# A nanobody interface on archaeal inosine-5'-monophosphate dehydrogenase

The surface that this nanobody covers on archaeal inosine-5'-monophosphate dehydrogenase is built from short strands and their adjoining loops. It combines hydrophobic side chains, exposed backbone and a charged loop.

Target sequence: METGVKAGDCMRRSLVTISEDASMYEAARVMTEAKVGGLLVTDSKKKIYAIMTDDDIVRKAVATKKMDLKVKDIASKPLVGVSASADINEAAKLMGQKNIKRLAVFDAGKIVGIMSERDIVRISPSLYDLIAEKEHLKQ

Starting nanobody sequence: QVQLVESGGGLVQAGGSLRLSCAASGFSDDVLFMYWYRQAPGKEREWVAAILVDSDFTEYADSVKGRFTISRDNAKNTVYLQMNSLKPEDTAVYYCYVDDDGDYWGQGTQVTVSA

Structure prediction before any mutation:
């Protein structure tokens, strides 16, 4: 069921980035200061090519005691996202299907933002049930 | 170095189909998308389609949605553009493109659609 709200209208436009060569500690500090759970990963030319999340830090570095890893070593792959022109119900379905809480938003082959579960729920609380129901069914 | 080599262009009648190929090599893990662009005579180069590397995610310009399909064969490192229901306004030189710490373009392949 379409909501009429596009991913591009819902997403965070203020892009919070982190260098691929940054440490886990630097990434966590940036997340804390910017109050975000996901960062856009940049290469040496500041080109955005991946997303890294707080969950990546917990699962891939802290839980495994590999705190010397760099951002590029734990960034989320493959990258999952939706078109900026997609309805937010499509974003919610994708989050449920992939069991993820953050998506890239693309426009004409470029990352233009990040959308989180919280961004969707703030606009349409009923879509939380769609995200949560899919997660429940996969258990 | 990034190397892009297009093939598969030609002359086709309106309503027909062509499949373009782009053999791609030498790009880094930082490459996010591979693209098709086209340039008609006297016009600016325009975006046609993009595919996210190592993903099924694709995007298309409005003018080609439903008619063109971009795909990738990871084993051969080749990107394809299947063009169906071709129209004379699709006549252009088609380019494969990658941004890998700089712009890399293939040589282009001519597609000509006759009425």
């Amino acid at each position: 069921m379409e909501t009429g709200v596009k991913a591009g209208d819902c997403m965070r436009r203020s892009l919070v980035t982190i260098s691929e060569d940054a440490s886990m500690y630097e990434a966590a500090r940036v997340m804390t200061e910017a109050k975000v759970g996901g960062l856009l990963v940049t290469d040496s030319k500041k080109k955005i090519y991946a997303i890294m999340t707080d969950d990546d830090i917990v699962r891939k570095a802290v839980a495994t005691k590999k705190m010397d890893l760099k951002v590029k070593d734990i960034a989320s792959k493959p990258l999952v996202g939706v078109s900026a022109s997609a309805d937010i119900n499509e974003a919610a379905k994708l989050m449920g299907q992939k069991n993820i809480k953050r998506l890239a938003v693309f426009d004409a082959g470029k990352i233009v933002g990040i959308m989180s579960e919280r961004d969707i729920v703030r606009i349409s609380p009923s879509l939380y049930d769609l995200i949560a129901e899919k997660e429940h069914l996969k258990q | 170095q990034v190397q892009l080599v297009e093939s598969g262009g030609g002359l086709v009648q309106a309503g027909g189909s062509l499949r373009l190929s782009c053999a791609a090599s030498g790009f880094s893990d930082d490459v996010l998308f591979m693209y098709w662009y086209r340039q008609a005579p006297g016009k600016e180069r325009e975006w046609v389609a993009a595919i996210l590397v190592d993903s099924d995610f694709t995007e298309y310009a409005d003018s080609v949605k439903g008619r063109f399909t971009i795909s990738r064969d990871n084993a051969k490192n080749t990107v394809y553009l299947q063009m169906n229901s071709l129209k004379p306004e699709d006549t252009a030189v088609y380019y494969c493109y990658v941004d890998d710490d700089g712009d890399y373009w293939g040589q282009g392949t001519q597609v000509t659609v006759s009425a």

Residues are numbered sequentially along each chain, without an antibody numbering scheme. All structures are modeled, and the effects on binding are estimates that no experiment has tested.

In the starting model, the nanobody's first two binding loops, CDR1 and CDR2, lie over target Y49, L79, F106 and the turn at A108 and G109. CDR3 meets target K45 and K47, which share a loop with D43. Each variant is made from and compared with the parent sequence, meaning the best design up to that point.

## The patch around target F106

The first variant is F33→Q/S55→G. In the parent sequence, F33 rests against target F106 and G109, while S55 has no stable partner. The variant is predicted to bind far worse, and no reliable complex emerges. A polar amide may be a poor cover for the target's phenyl ring, although the glycine could also contribute by loosening CDR2.

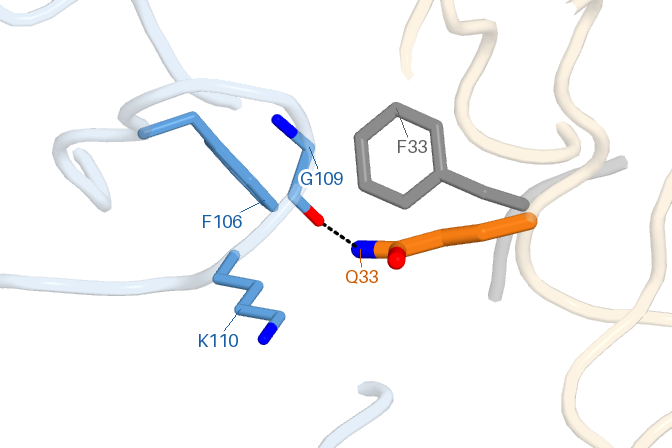
F33→Q beside target F106, G109 and K110, with the old side chain in gray, the new one in orange and target residues in blue. Each close-up shows one of several predicted models, with close polar atoms joined by dashes; the discussion ignores those that don't recur across predictions.

L52→Y/D101→E alters a leucine that touches target L79 and F106 and an aspartate that forms a salt bridge with target K45. Predicted binding is far worse, with the nanobody's placement uncertain. Tyrosine may crowd the strand surface, or the longer acid may fit poorly against the lysine.

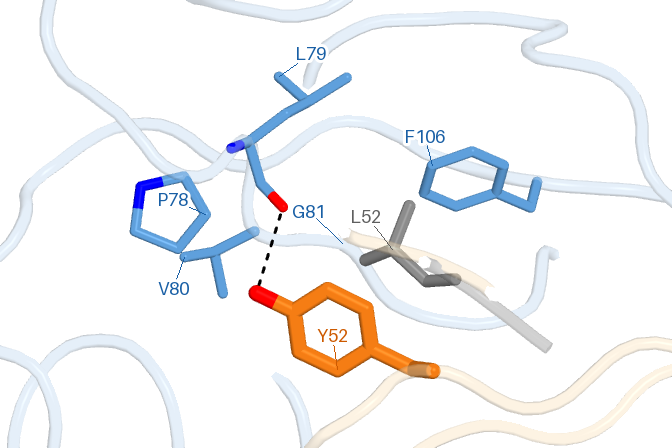
L52→Y near target P78, L79, V80, G81 and F106.

In F33→S/D100→S, serines replace the ring lying on target F106 and G109 and an aspartate that grazes target K47. This pair is predicted to bind worse and yields no dependable pose. Serine probably leaves the hydrophobic patch underfilled, but its effect cannot be separated from the CDR3 change.

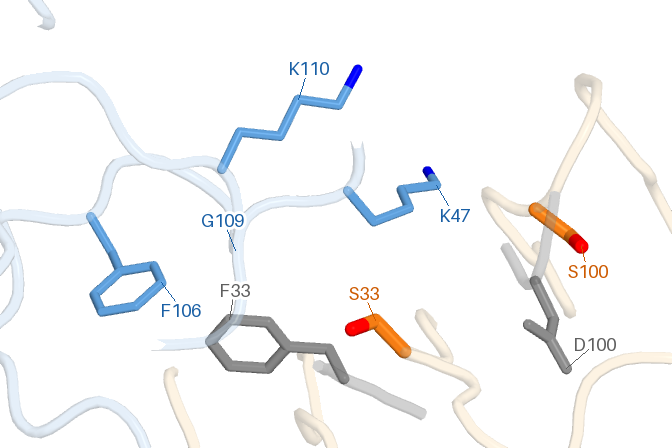
F33→S/D100→S with target K47, F106, G109 and K110.

F33→M changes only the residue facing target F106 and G109. The variant is predicted to bind far better and becomes the parent sequence. Methionine keeps both contacts while the surrounding interface shifts. Binder S28 gains a hydrogen bond to target K45, S55 gains one to the backbone of target L79, and D56 forms a salt bridge with target K98. Meanwhile, binder L32 leaves target L79 and I111, and L52 leaves target F106. A flexible, unbranched hydrophobic chain may let the nanobody settle in a way that the rigid ring does not.

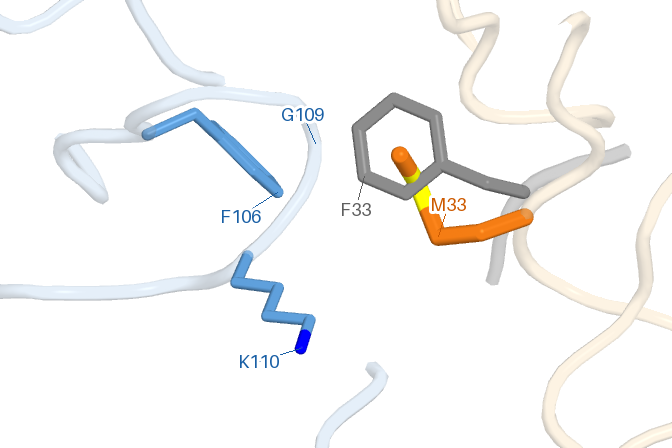
F33→M against target F106, G109 and K110.

## CDR1, CDR2 and the target strands

D29→E/D56→G lengthens an acid with no consistent target contact and removes the one paired with target K98. The result is predicted to bind worse. Neither new residue engages the target, although binder S55 now touches target P78. The lost salt bridge or added flexibility in CDR2 could be responsible, and a cost at position 29 is also possible.

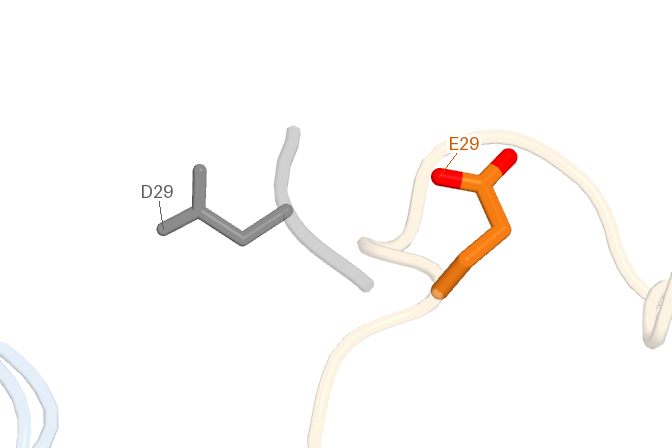
D29→E, with the old binder laid onto the new pose and no target residue close enough to be drawn.

The next variant, D29→H/S55→T, changes the same unengaged aspartate along with the serine bonded to the backbone of target L79. Binding is predicted to be worse. H29 lies against target K45 and hydrogen bonds to it, but binder D100 loses its salt bridge to that lysine. T55 touches target P78 and gives up the backbone bond. The new contacts apparently do not repay those lost.

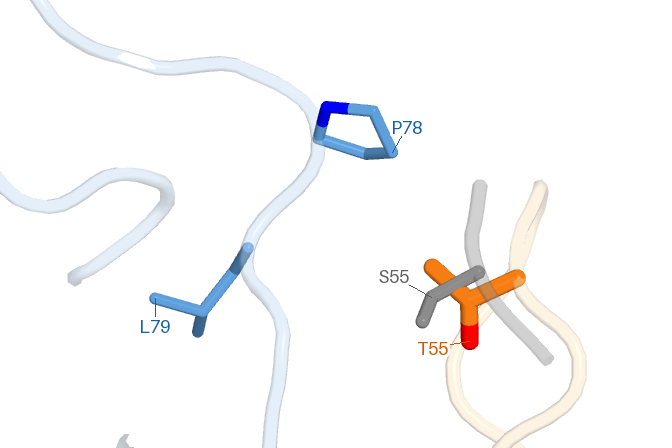
S55→T beside target P78 and L79.

M33→Q puts an amide in place of the methionine covering target F106 and G109. This single change is predicted to make binding far worse, leaving no well-defined complex. Because the two side chains are similar in length and flexibility, the comparison suggests that position 33 needs nonpolar character.

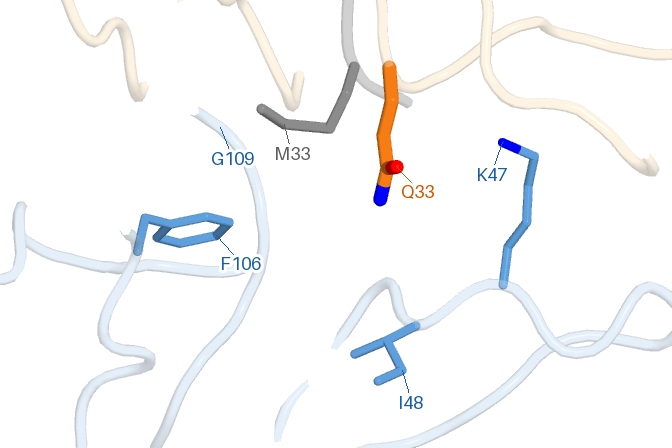
M33→Q with target K47, I48, F106 and G109.

D29→Q/F57→W neutralizes the unengaged CDR1 aspartate and enlarges the ring that sits on target G81, V82 and F106. The variant is predicted to bind far worse and cannot be placed with confidence. The indole may be too large for this site, though it is not tested alone.

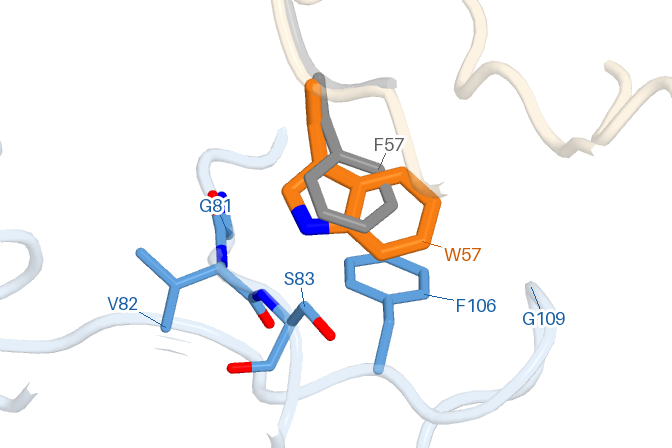
F57→W near target G81, V82, S83, F106 and G109, with the variant laid onto the earlier design's pose.

A50→V adds two methyl groups to a residue that only brushes target G109. Far worse binding is predicted, without a reliable pose. There may be no room for a branched side chain here, either against the target's turn or among the neighboring binder residues.

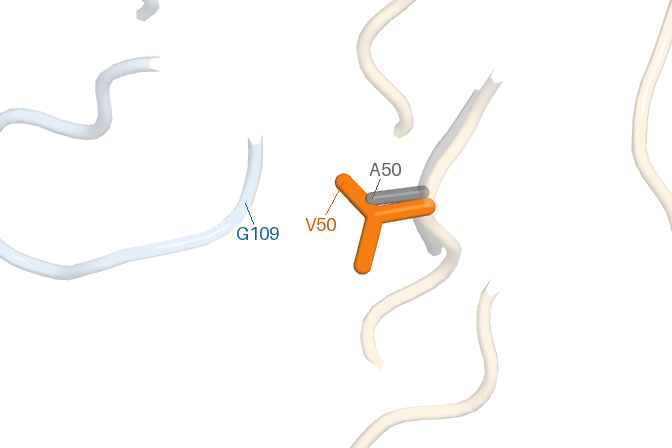
A50→V next to target G109.

## From target L79 to the charged loop

D54→W/D99→W replaces two aspartates. D54 makes glancing contact with target P78, whereas D99 holds target K47 through a salt bridge and a backbone hydrogen bond. The pair is predicted to bind far worse, and the model gives no trustworthy arrangement. Losing the charge opposite the lysine is a plausible cause, as is the bulk of either tryptophan.

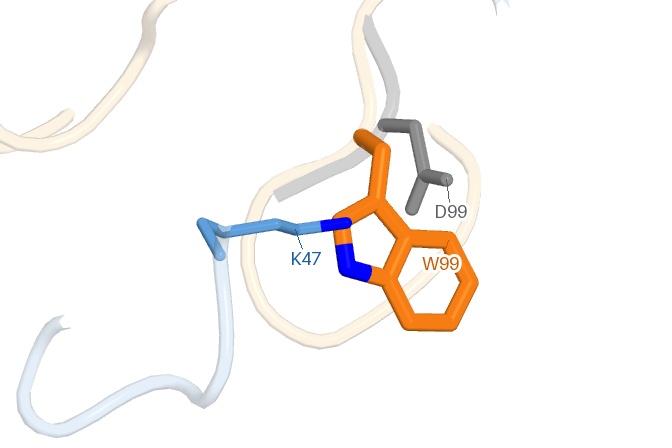
D99→W beside target K47, with the variant laid onto the earlier design's pose.

In L32→R/L52→Q, polar residues replace the leucines that touch target Y49 and L79, respectively. This variant is predicted to bind better, and both changes join M33 in the parent sequence. R32 stays against target Y49 and adds a salt bridge to target D43. Q52 hydrogen bonds to the backbone of target L79, while binder S55 loses its bond to that residue and D56 loses its bridge to target K98. Arginine can offer both a hydrocarbon stem and a charged tip, and glutamine suits exposed backbone, so either change could underlie the gain.

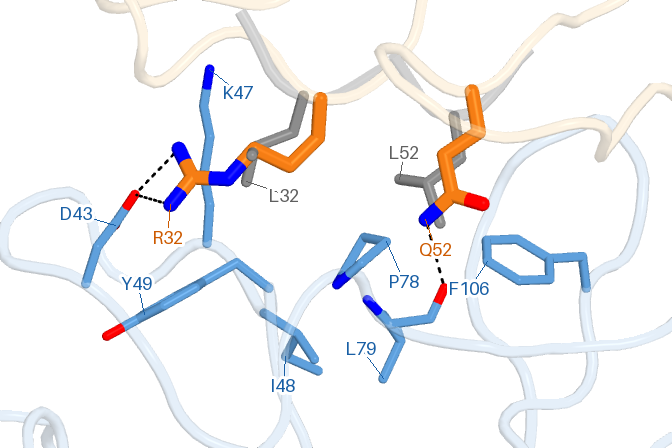
L32→R/L52→Q among target residues including D43, Y49, L79 and F106.

F57→L/D100→N removes the ring on target G81, V82 and F106 and neutralizes an aspartate that has a salt bridge to target K45 and a backbone hydrogen bond to target K47. The prediction is for far worse binding, with no settled pose. Reduced packing and lost charge are both candidate explanations, which this pair alone cannot distinguish.

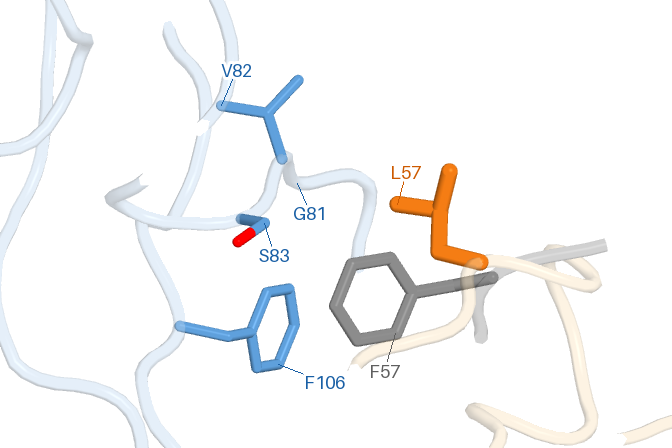
F57→L at target G81, V82, S83 and F106.

S28→T adds a methyl group to a CDR1 residue now in only marginal contact with target K45. Predicted binding is about the same, so the parent sequence stays. T28 has no steady partner, binder D54 settles against target P78, and M33 loses its contact with target F106. Position 28 seems peripheral enough to accept a conservative change.

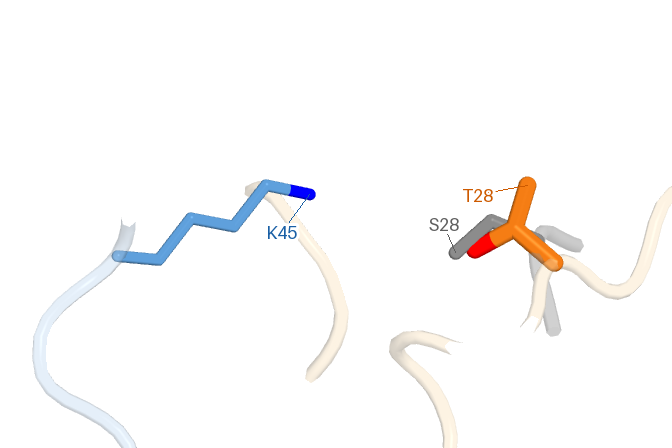
S28→T near target K45.

D54→F places an aromatic ring where the aspartate skims target P78. The variant is predicted to bind about as well as the parent sequence and is not retained. F54 also makes little contact with the proline, and binder D100 loses its backbone bond to target K47. This tolerance of a ring hints that D99→W is the more damaging half of the earlier tryptophan pair.

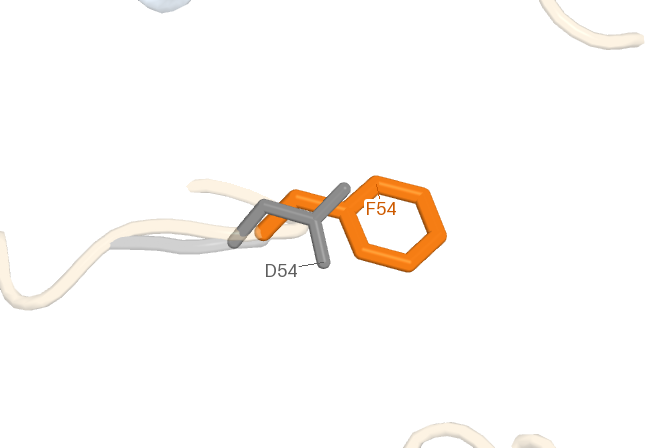
D54→F, with no target residue near enough to be drawn.

F57→L is next made alone, again replacing the ring over target G81, V82 and F106. It is predicted to bind far worse, and no convincing complex forms in the model. This change is therefore sufficient for a large loss without D100→N. Together with the tryptophan variant, it suggests that the site favors a flat ring of phenylalanine's size.

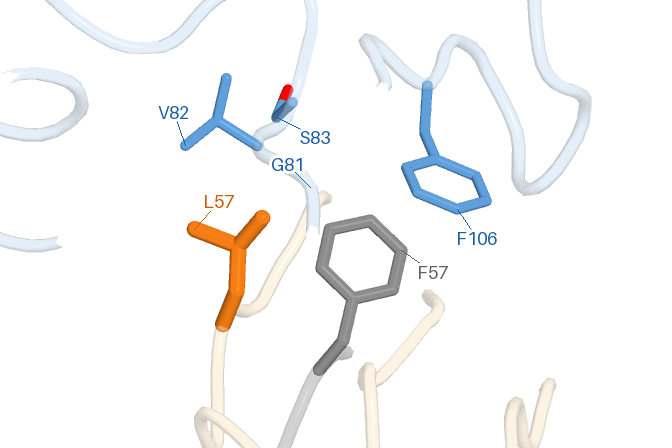
The single change F57→L with target G81, V82, S83 and F106.

## Around target D43 and K45

R32→L/D100→L removes two charges. R32 contacts target D43 and Y49, and D100 contacts target K45 and K47. Predicted binding is essentially unchanged, and the parent sequence is kept. L32 still rests on target Y49 and L100 scarcely reaches target K47. Elsewhere, binder D54 gains contact with target P78 and M33 loses it with target F106. Both salt bridges disappear, but so does the close approach of binder D30 to the like-charged target D43. That relief may offset the losses, or the bridges may contribute little.

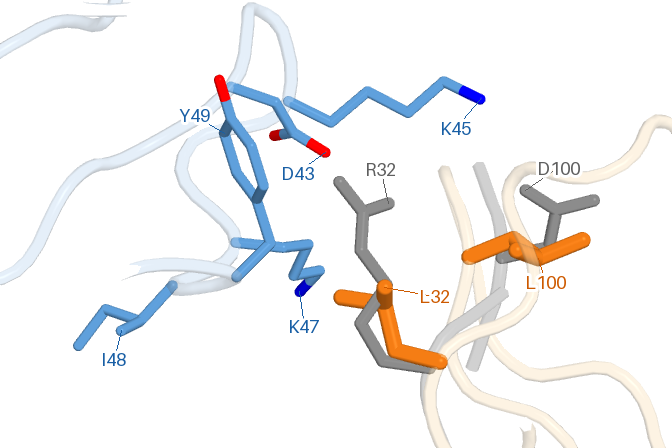
R32→L/D100→L with target D43, K45, K47, I48 and Y49.

V31→P/D100→R puts proline at a CDR1 position with no regular target contact and reverses the charge of the aspartate facing target K45 and K47. The variant is predicted to bind better, and both changes are kept. R100 forms a salt bridge with target D43 and lies along target K45, while P31 has no stable partner. Binder D29 takes over from D30 in pairing with target K45, and D30 no longer sits close to target D43. Better charge matching may explain the gain, but proline could also help by reshaping CDR1, and neither change is isolated.

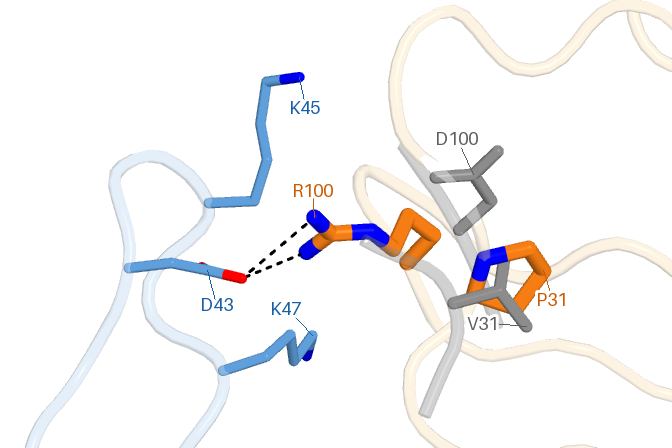
V31→P/D100→R near target D43, K45 and K47.

## The interface as a whole

The best design overall carries V31→P/L32→R/F33→M/L52→Q/D100→R. It is predicted to bind far better than the starting nanobody, and its interface is modeled with confidence.

Final sequence: QVQLVESGGGLVQAGGSLRLSCAASGFSDDPRMMYWYRQAPGKEREWVAAIQVDSDFTEYADSVKGRFTISRDNAKNTVYLQMNSLKPEDTAVYYCYVDRDGDYWGQGTQVTVSA

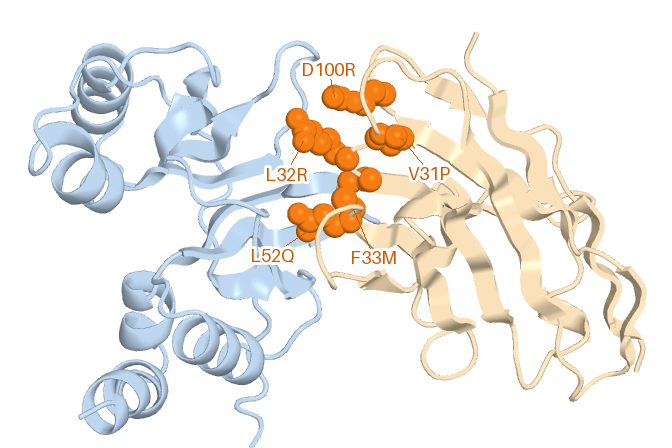
The final complex, with the target in pale blue, the binder in pale orange and side chains that differ from the start as orange spheres.

The predictions favor a closely fitted nonpolar core around target F106 and G109, with methionine at binder position 33, phenylalanine at 57 and a small alanine at 50. Around this core, binder Y35 and E59 hydrogen bond to the backbone of the target's turn, E59 also bonds to target S83, and W47 rests on target A108. These three are never varied, so their importance is inferred from contacts alone.

Toward the edges, the predictions favor complementary polar groups. Glutamine at binder position 52 meets the backbone of target L79, arginines at 32 and 100 face target D43, and aspartates at 29 and 99 face target K45 and K47. These preferences, like that for proline at 31, rest on paired changes and are less certain. Binder positions 28 and 54 show some tolerance. The changes to avoid are chiefly in the core: a polar residue at 33, added bulk at 50, and leucine or probably tryptophan at 57.